The surface this binder covers is mostly helical, mixing charged and hydrophobic side chains, with a stretch of loop alongside. It belongs to a sigma factor, or possibly one domain of it, from an unclassified Micromonospora. The binder is a nanobody of 113 residues, numbered sequentially rather than by an antibody scheme.

Target: MTYEEFADMRLAPLLRYAVMLTGDPHQAQDLVQEAMVRVQLNWRRVARADSPERYVRRMLTNLAQWVAQHPGQVNPVR

Starting nanobody: EVQLVESGGGVVQPGGSLRLSCVASRITVRLSNMAWYRQTPGNQRDWLATILYRGRILYADSVKGRFTVSRDNAKNTVYLQMNSLRPEDTALYYCRDLDLGYWGQGTLVTVSS

Backbone model:
Amino acid sequence: MTYEEFADMRLAPLLRYAVMLTGDPHQAQDLVQEAMVRVQLNWRRVARADSPERYVRRMLTNLAQWVAQHPGQVNPVR
Amino acid sequence: EVQLVESGGGVVQPGGSLRLSCVASRITVRLSNMAWYRQTPGNQRDWLATILYRGRILYADSVKGRFTVSRDNAKNTVYLQMNSLRPEDTALYYCRDLDLGYWGQGTLVTVSS
Repeated sequence: MTYEEFADMRLAPLLRYAVMLTGDPHQAQDLVQEAMVRVQLNWRRVARADSPERYVRRMLTNLAQWVAQHPGQVNPVR
Repeated sequence: EVQLVESGGGVVQPGGSLRLSCVASRITVRLSNMAWYRQTPGNQRDWLATILYRGRILYADSVKGRFTVSRDNAKNTVYLQMNSLRPEDTALYYCRDLDLGYWGQGTLVTVSS
């Protein structure tokens, strides 16, 4: 499976997941965009994971938690 | 599996310096948001600093100006340079992969007379 095929299939569900995590569609869009750029750059490693989607959901969960724990800090996705 | 291995801890006098290293396996430091934390007994881990994969660095107010984060992407390693150490800097120091949530086992820093 190529990165492009993965992104076409999974981008919308991942965005919905990020909205659930953050409660903010704009922050969710920023998080997913940042995660997908990094997944694309690291696609060979991500594609060998048991589930590329679970890999990305783990990234989104950890990034969202970090942002929530450091309010007023510079956002790592901007 | 991802491994993070911290090293460089030790015993130093107040005012001293140490450089900690975190060598990563199975992740690419250049493509990762990496952070340093520390922990004293009975307390949660305190965030100290983050190096974002694009190169921007963030510091907690408690260490700003005394601690510096850097990385060597060729060695897949993140560093924490600690200067002007105080007894309250005594702790177990951890690096963390913020993206996947992995922690190292930590390296002990003791600052005492």

All structures and outcomes here are computed predictions, and real binding may differ.

At the outset, the nanobody's CDR1 lies against target residues R38, L41, N42 and R45. CDR2 reaches E34, W66, V74 and P76, CDR3 meets R38, Y55, R58, N62 and W66, and framework W47 rests on W66, H70 and Q73. Substitutions are always in the nanobody, and each mutant is compared with the baseline, the best design so far.

We begin with I27Y in CDR1, where the isoleucine only grazes target R45. The substitution is predicted to destabilize the complex, and the baseline stays. No reliable pose emerges, and so faint an original contact does little to explain why.

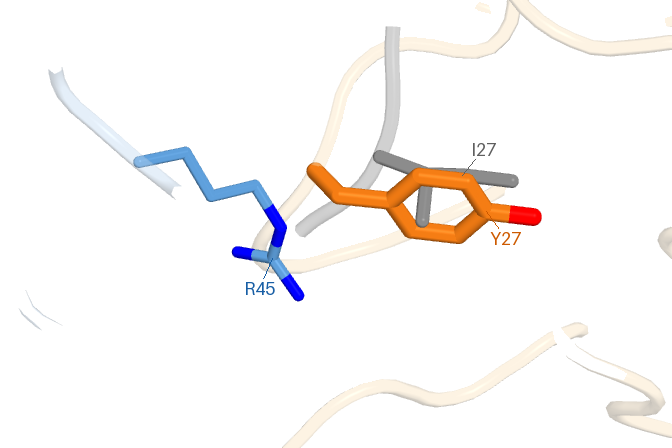
I27Y beside target R45, with the old side chain in gray, the new one in orange and the target in blue. Each close-up shows one of several predicted models, with close polar atoms joined by dashes; a bond that most other predictions lack is treated as absent in the text.

Y59R changes a CDR2 tyrosine that has no steady contact with the target. Affinity will probably increase, and this mutant becomes the baseline. The arginine finds no steady partner either. Elsewhere, binder T28 gains a hydrogen bond to target R45, while binder L58 loses its packing on W66, so any benefit seems indirect.

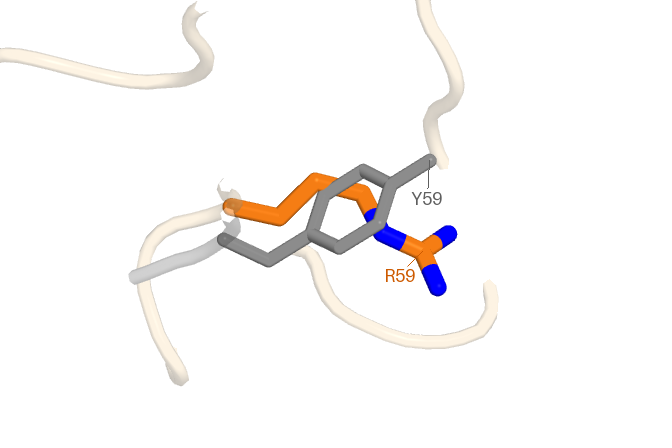
Y59R, with no target residue near enough to be drawn.

T28D+L31F+N33T alters CDR1. T28 hydrogen-bonds to target R45, and N33 brushes R38, L63 and P76. L31 packs against L41 and N42 and makes a backbone hydrogen bond to R38. Predicted binding is severely impaired, with no trustworthy placement. Phenylalanine may crowd the leucine's site, but the three effects cannot be separated.

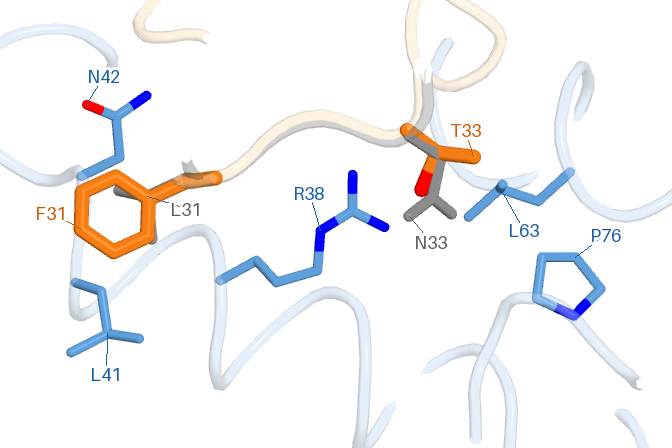
L31F and N33T overlaid on the baseline pose, with target R38, L41, N42, L63 and P76.

L52V shortens a CDR2 side chain that rests on target P76. The modelled complex is strongly destabilized, and its geometry becomes uncertain. Valine is still hydrophobic, but it branches close to the backbone and may lack the reach needed here.

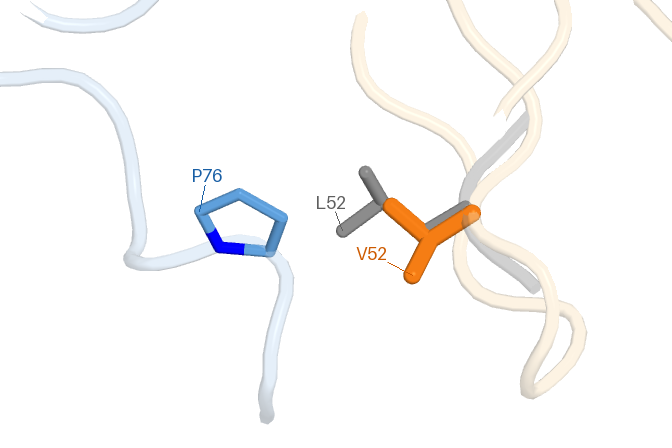
L52V next to target P76.

L31F+S32I+L100Y adds bulk to two loops. L31 sits against target R38, L41 and N42, and S32 skims R38. In CDR3, L100 packs on Y55 and R58, with backbone hydrogen bonds to R58 and N62. Affinity is expected to fall sharply, and no convincing pose remains. Crowding is plausible, though L31F has not been tested alone.

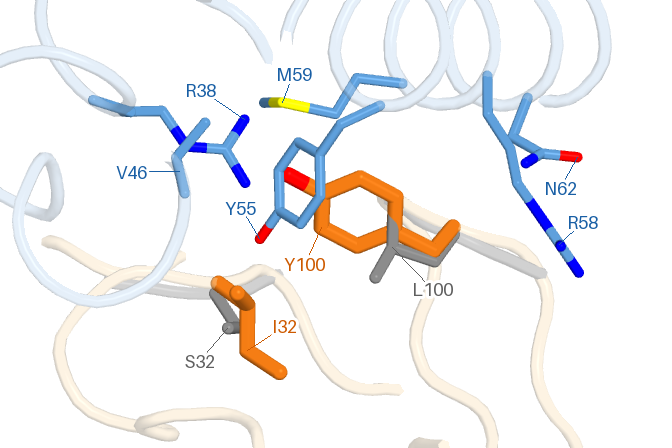
L100Y and S32I overlaid on the baseline pose, near target R38, Y55, R58 and N62.

I27F+D99G pairs the lightly engaged I27, near target R45, with a CDR3 aspartate that forms a salt bridge to R38 and a backbone hydrogen bond to N62. Computed binding is greatly impaired, with no dependable pose. Glycine removes the charge and may loosen the loop, but a ring at position 27 has already fared poorly, so either could contribute.

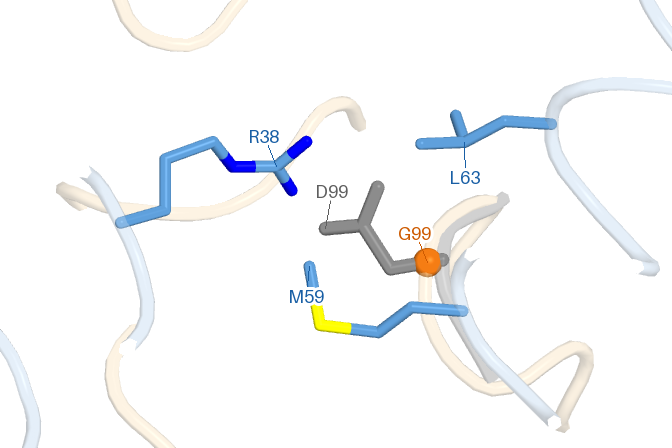
D99G overlaid on the baseline pose, with target R38, M59 and L63.

In L52I+L98F+Y102R, the original L52 contacts target P76, L98 leans on W66, and Y102 both packs against and hydrogen-bonds to R58. The prediction is a much less stable complex, without a settled orientation. Isoleucine branches early, like valine, and the new arginine might repel R58. We learn little about L98F itself.

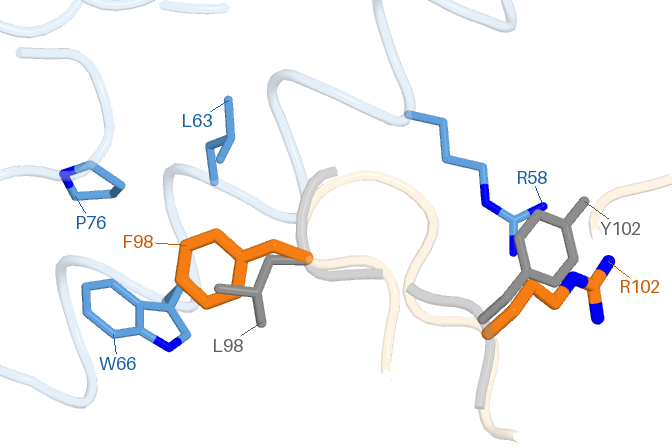
L98F and Y102R overlaid on the baseline pose, with target R58, L63, W66 and P76.

T28S removes a methyl group from the threonine that hydrogen-bonds to target R45. Affinity will probably drop steeply, and the nanobody can no longer be placed with confidence. Serine keeps the hydroxyl, so the contacts do not account for a loss this large.

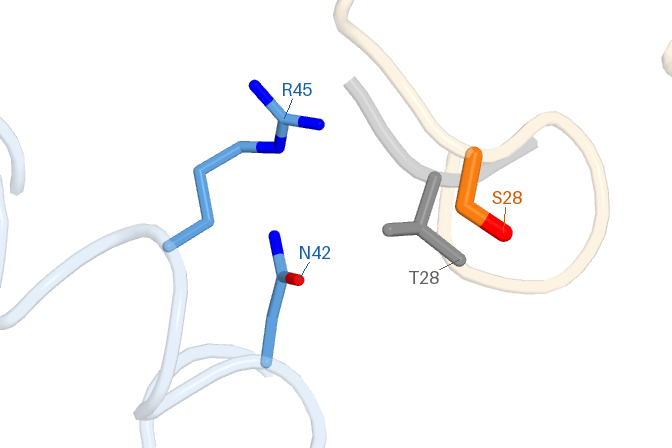
T28S with target N42 and R45.

L52F+L58F replaces two CDR2 leucines, which pack on target P76 and V74 respectively. Predicted binding is greatly improved, and the pair joins Y59R in the baseline. F52 now touches L63, W66 and P76, while F58 touches W66, Q73 and P76.

Binder T50 also gains packing and a hydrogen bond with W66, and D99 a backbone hydrogen bond with M59. The hydrogen bonds from binder T28 to R45 and Y53 to E34 disappear, as does W47's packing on Q73. Broad, flat rings probably enclose target W66 better than leucines do, though the credit belongs to the pair.

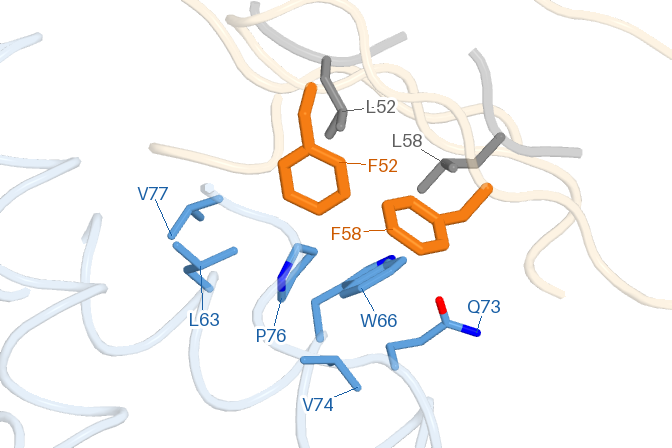
L52F+L58F among target L63, W66, Q73, V74 and P76.

Next comes R54G+R56Y+L100N. R54 forms a salt bridge with target E34, R56 lightly touches V74, N75 and P76, and L100 packs on Y55 and R58, with a backbone hydrogen bond to R58. The complex is predicted to be badly destabilized and has no credible pose, so we keep the baseline. Losing both a side-chain partner for E34 and hydrophobic packing may be responsible.

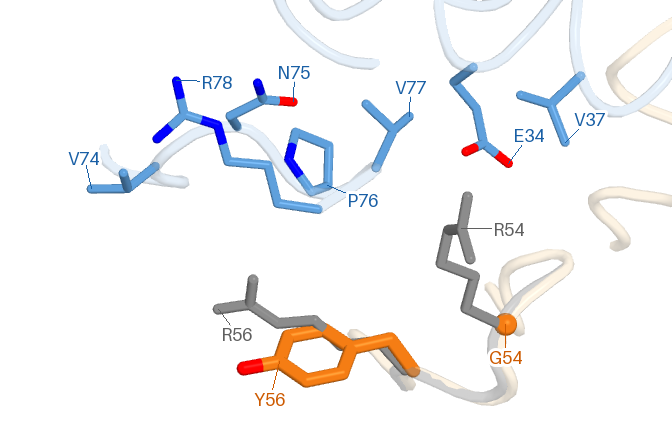
R54G and R56Y overlaid on the baseline pose, near target E34, V37, V74, N75 and P76.

N33I+R54S+L98W changes all three CDRs. N33 barely reaches target R38 and L63, R54 holds the salt bridge to E34, and L98 lies on W66. Affinity is expected to rise substantially, and all three substitutions enter the baseline. I33 packs on L63. S54 hydrogen-bonds to E34 through both backbone and side chain, and touches V37. W98 hydrogen-bonds to the backbone and side chain of N62 and lies across Q65, W66, Q69 and H70.

The pose shifts as well. Binder R30 meets L41, W47 regains Q73 and F52 reaches E34, while R26 lets go of R45 and both F52 and F58 leave P76. Tryptophan's large ring and hydrogen-bond donor seem well suited to this partly polar helix face, but we cannot divide the gain among the three. The salt bridge to E34 appears dispensable in this combination.

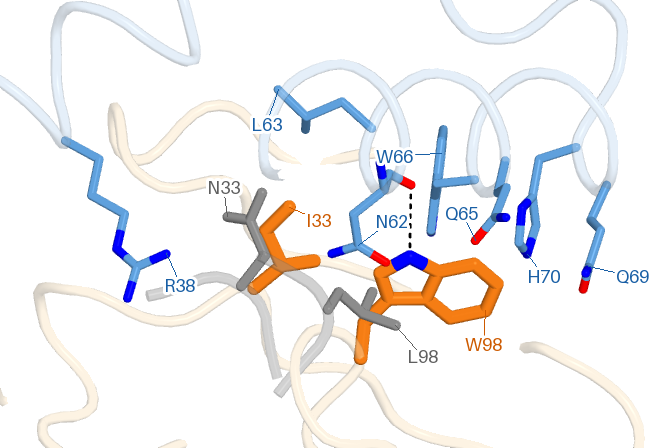
N33I and L98W with target R38, N62, L63, Q65, W66, Q69 and H70.

L31R+T50P replaces the leucine that contacts target R38, L41 and N42, and the threonine that packs against and hydrogen-bonds to W66. Modelled binding is severely impaired, and the docking is unreliable. Arginine brings positive charge near R38, while proline lacks the hydroxyl and constrains the backbone. Either might be enough.

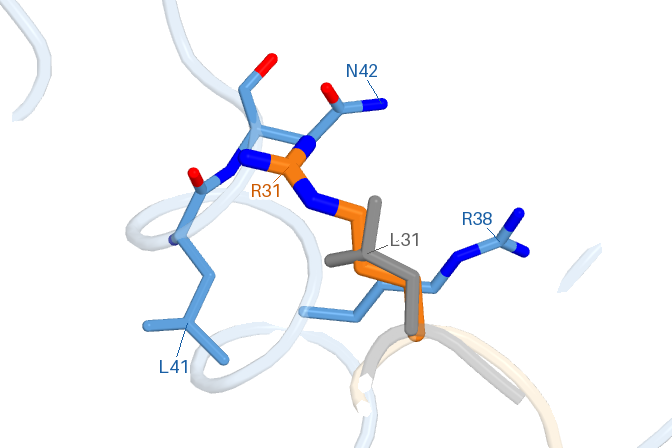
L31R overlaid on the baseline pose, with target R38, L41 and N42.

Y53K acts on a CDR2 tyrosine that packs against target E34, R38, M59 and L63 and makes a backbone hydrogen bond to E34. The substitution is predicted to destabilize the complex greatly, leaving no well-defined pose. Lysine could in principle pair with E34, but it probably cannot replace the ring's packing, and R38 may repel it.

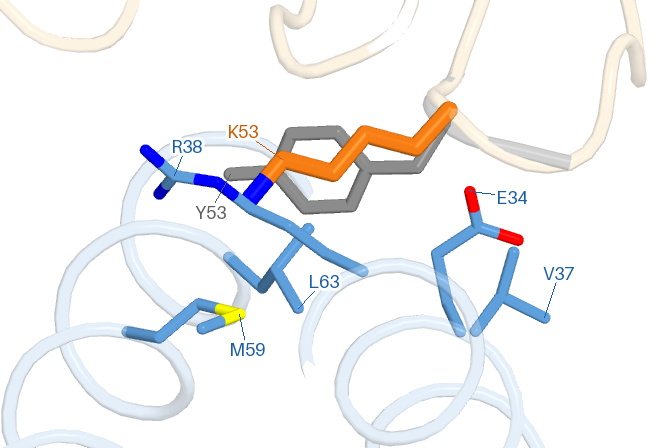
Y53K overlaid on the baseline pose, with target E34, V37, R38, M59 and L63.

W98T exchanges the CDR3 tryptophan that bonds to target N62 and covers Q65, W66, Q69 and H70. Affinity will probably decrease sharply, and no confident arrangement is found. Threonine is presumably too small to span that surface, which suggests that this design relies on W98.

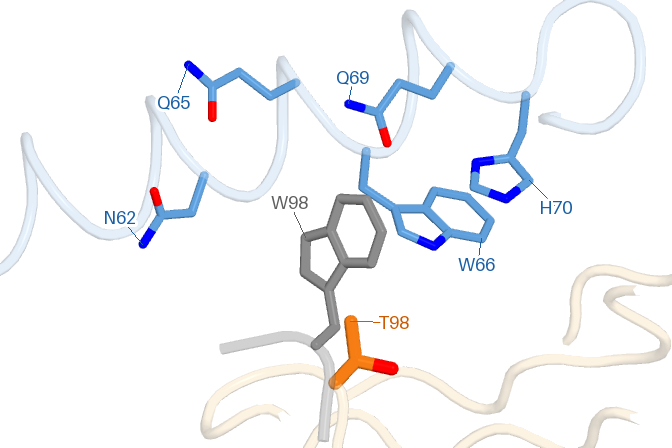
W98T with target N62, Q65, W66, Q69 and H70.

F52M replaces the ring lying against target E34, L63 and W66. Predicted binding is impaired, and the baseline stands. Methionine keeps only the E34 contact, and binder W47 also loses its packing on W66. A flexible chain seems to fill this space less well than a flat ring.

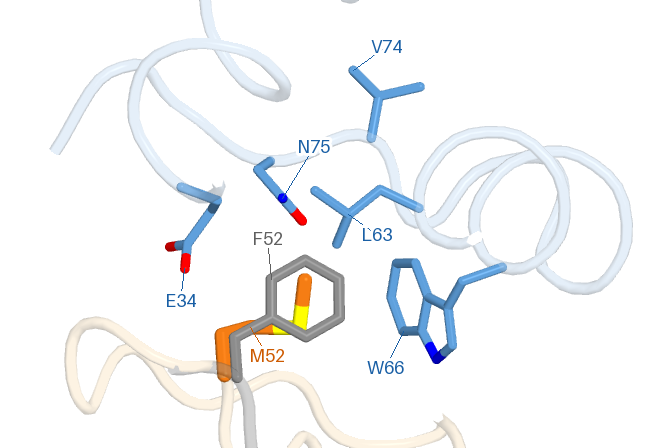
F52M with target E34, L63, W66, V74 and N75.

F52Y+R59S adds a hydroxyl to that same ring, set against target E34, L63 and W66, and shortens an arginine that just grazes Q73. The computed complex is far less stable, with its pose in doubt. The hydroxyl may not fit, but position 59 has mattered before without a steady contact, so the cause stays open.

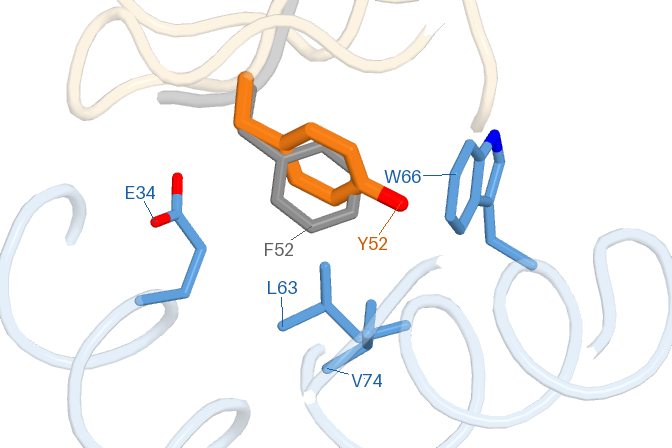
F52Y overlaid on the baseline pose, with target E34, L63, W66 and V74.

The best design overall carries N33I+L52F+R54S+L58F+Y59R+L98W. It is predicted to bind far better than the starting nanobody, and its interface is modelled with confidence.

Final nanobody: EVQLVESGGGVVQPGGSLRLSCVASRITVRLSIMAWYRQTPGNQRDWLATIFYSGRIFRADSVKGRFTVSRDNAKNTVYLQMNSLRPEDTALYYCRDWDLGYWGQGTLVTVSS

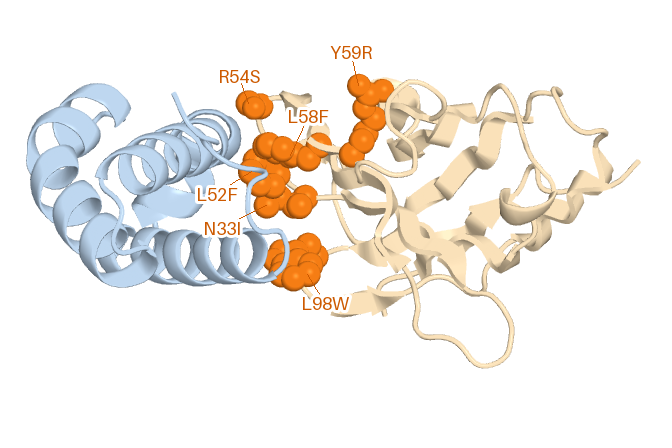
The whole final complex, with the target in pale blue, the nanobody in pale orange and the changed side chains as orange spheres.

The predictions favor a binder that surrounds target W66 with aromatic rings, here W47, F52, F58 and W98, supported by a hydrogen bond from T50. Position 98 suits a tryptophan that covers the helix and bonds to target N62, which binder D99 also engages. Position 52 does best with phenylalanine, and position 53 prefers tyrosine to lysine. Both rings join the hydrophobic I33 against target L63. A small polar serine at 54 serves target E34, and leucine at 31 covers L41 and N42. Arginine at 59 is favored for reasons the contacts leave unclear.

The same predictions argue against replacing the rings at 52, 53 and 98 with small or flexible side chains, and against early branching at 52. Rings at 27 and serine at 28 also fare poorly, though they were tried only in earlier baselines. Bulk or charge at 31, proline at 50, tyrosine at 52 and glycine at 54 or 99 deserve caution, with the reservation that each was tested only alongside other substitutions.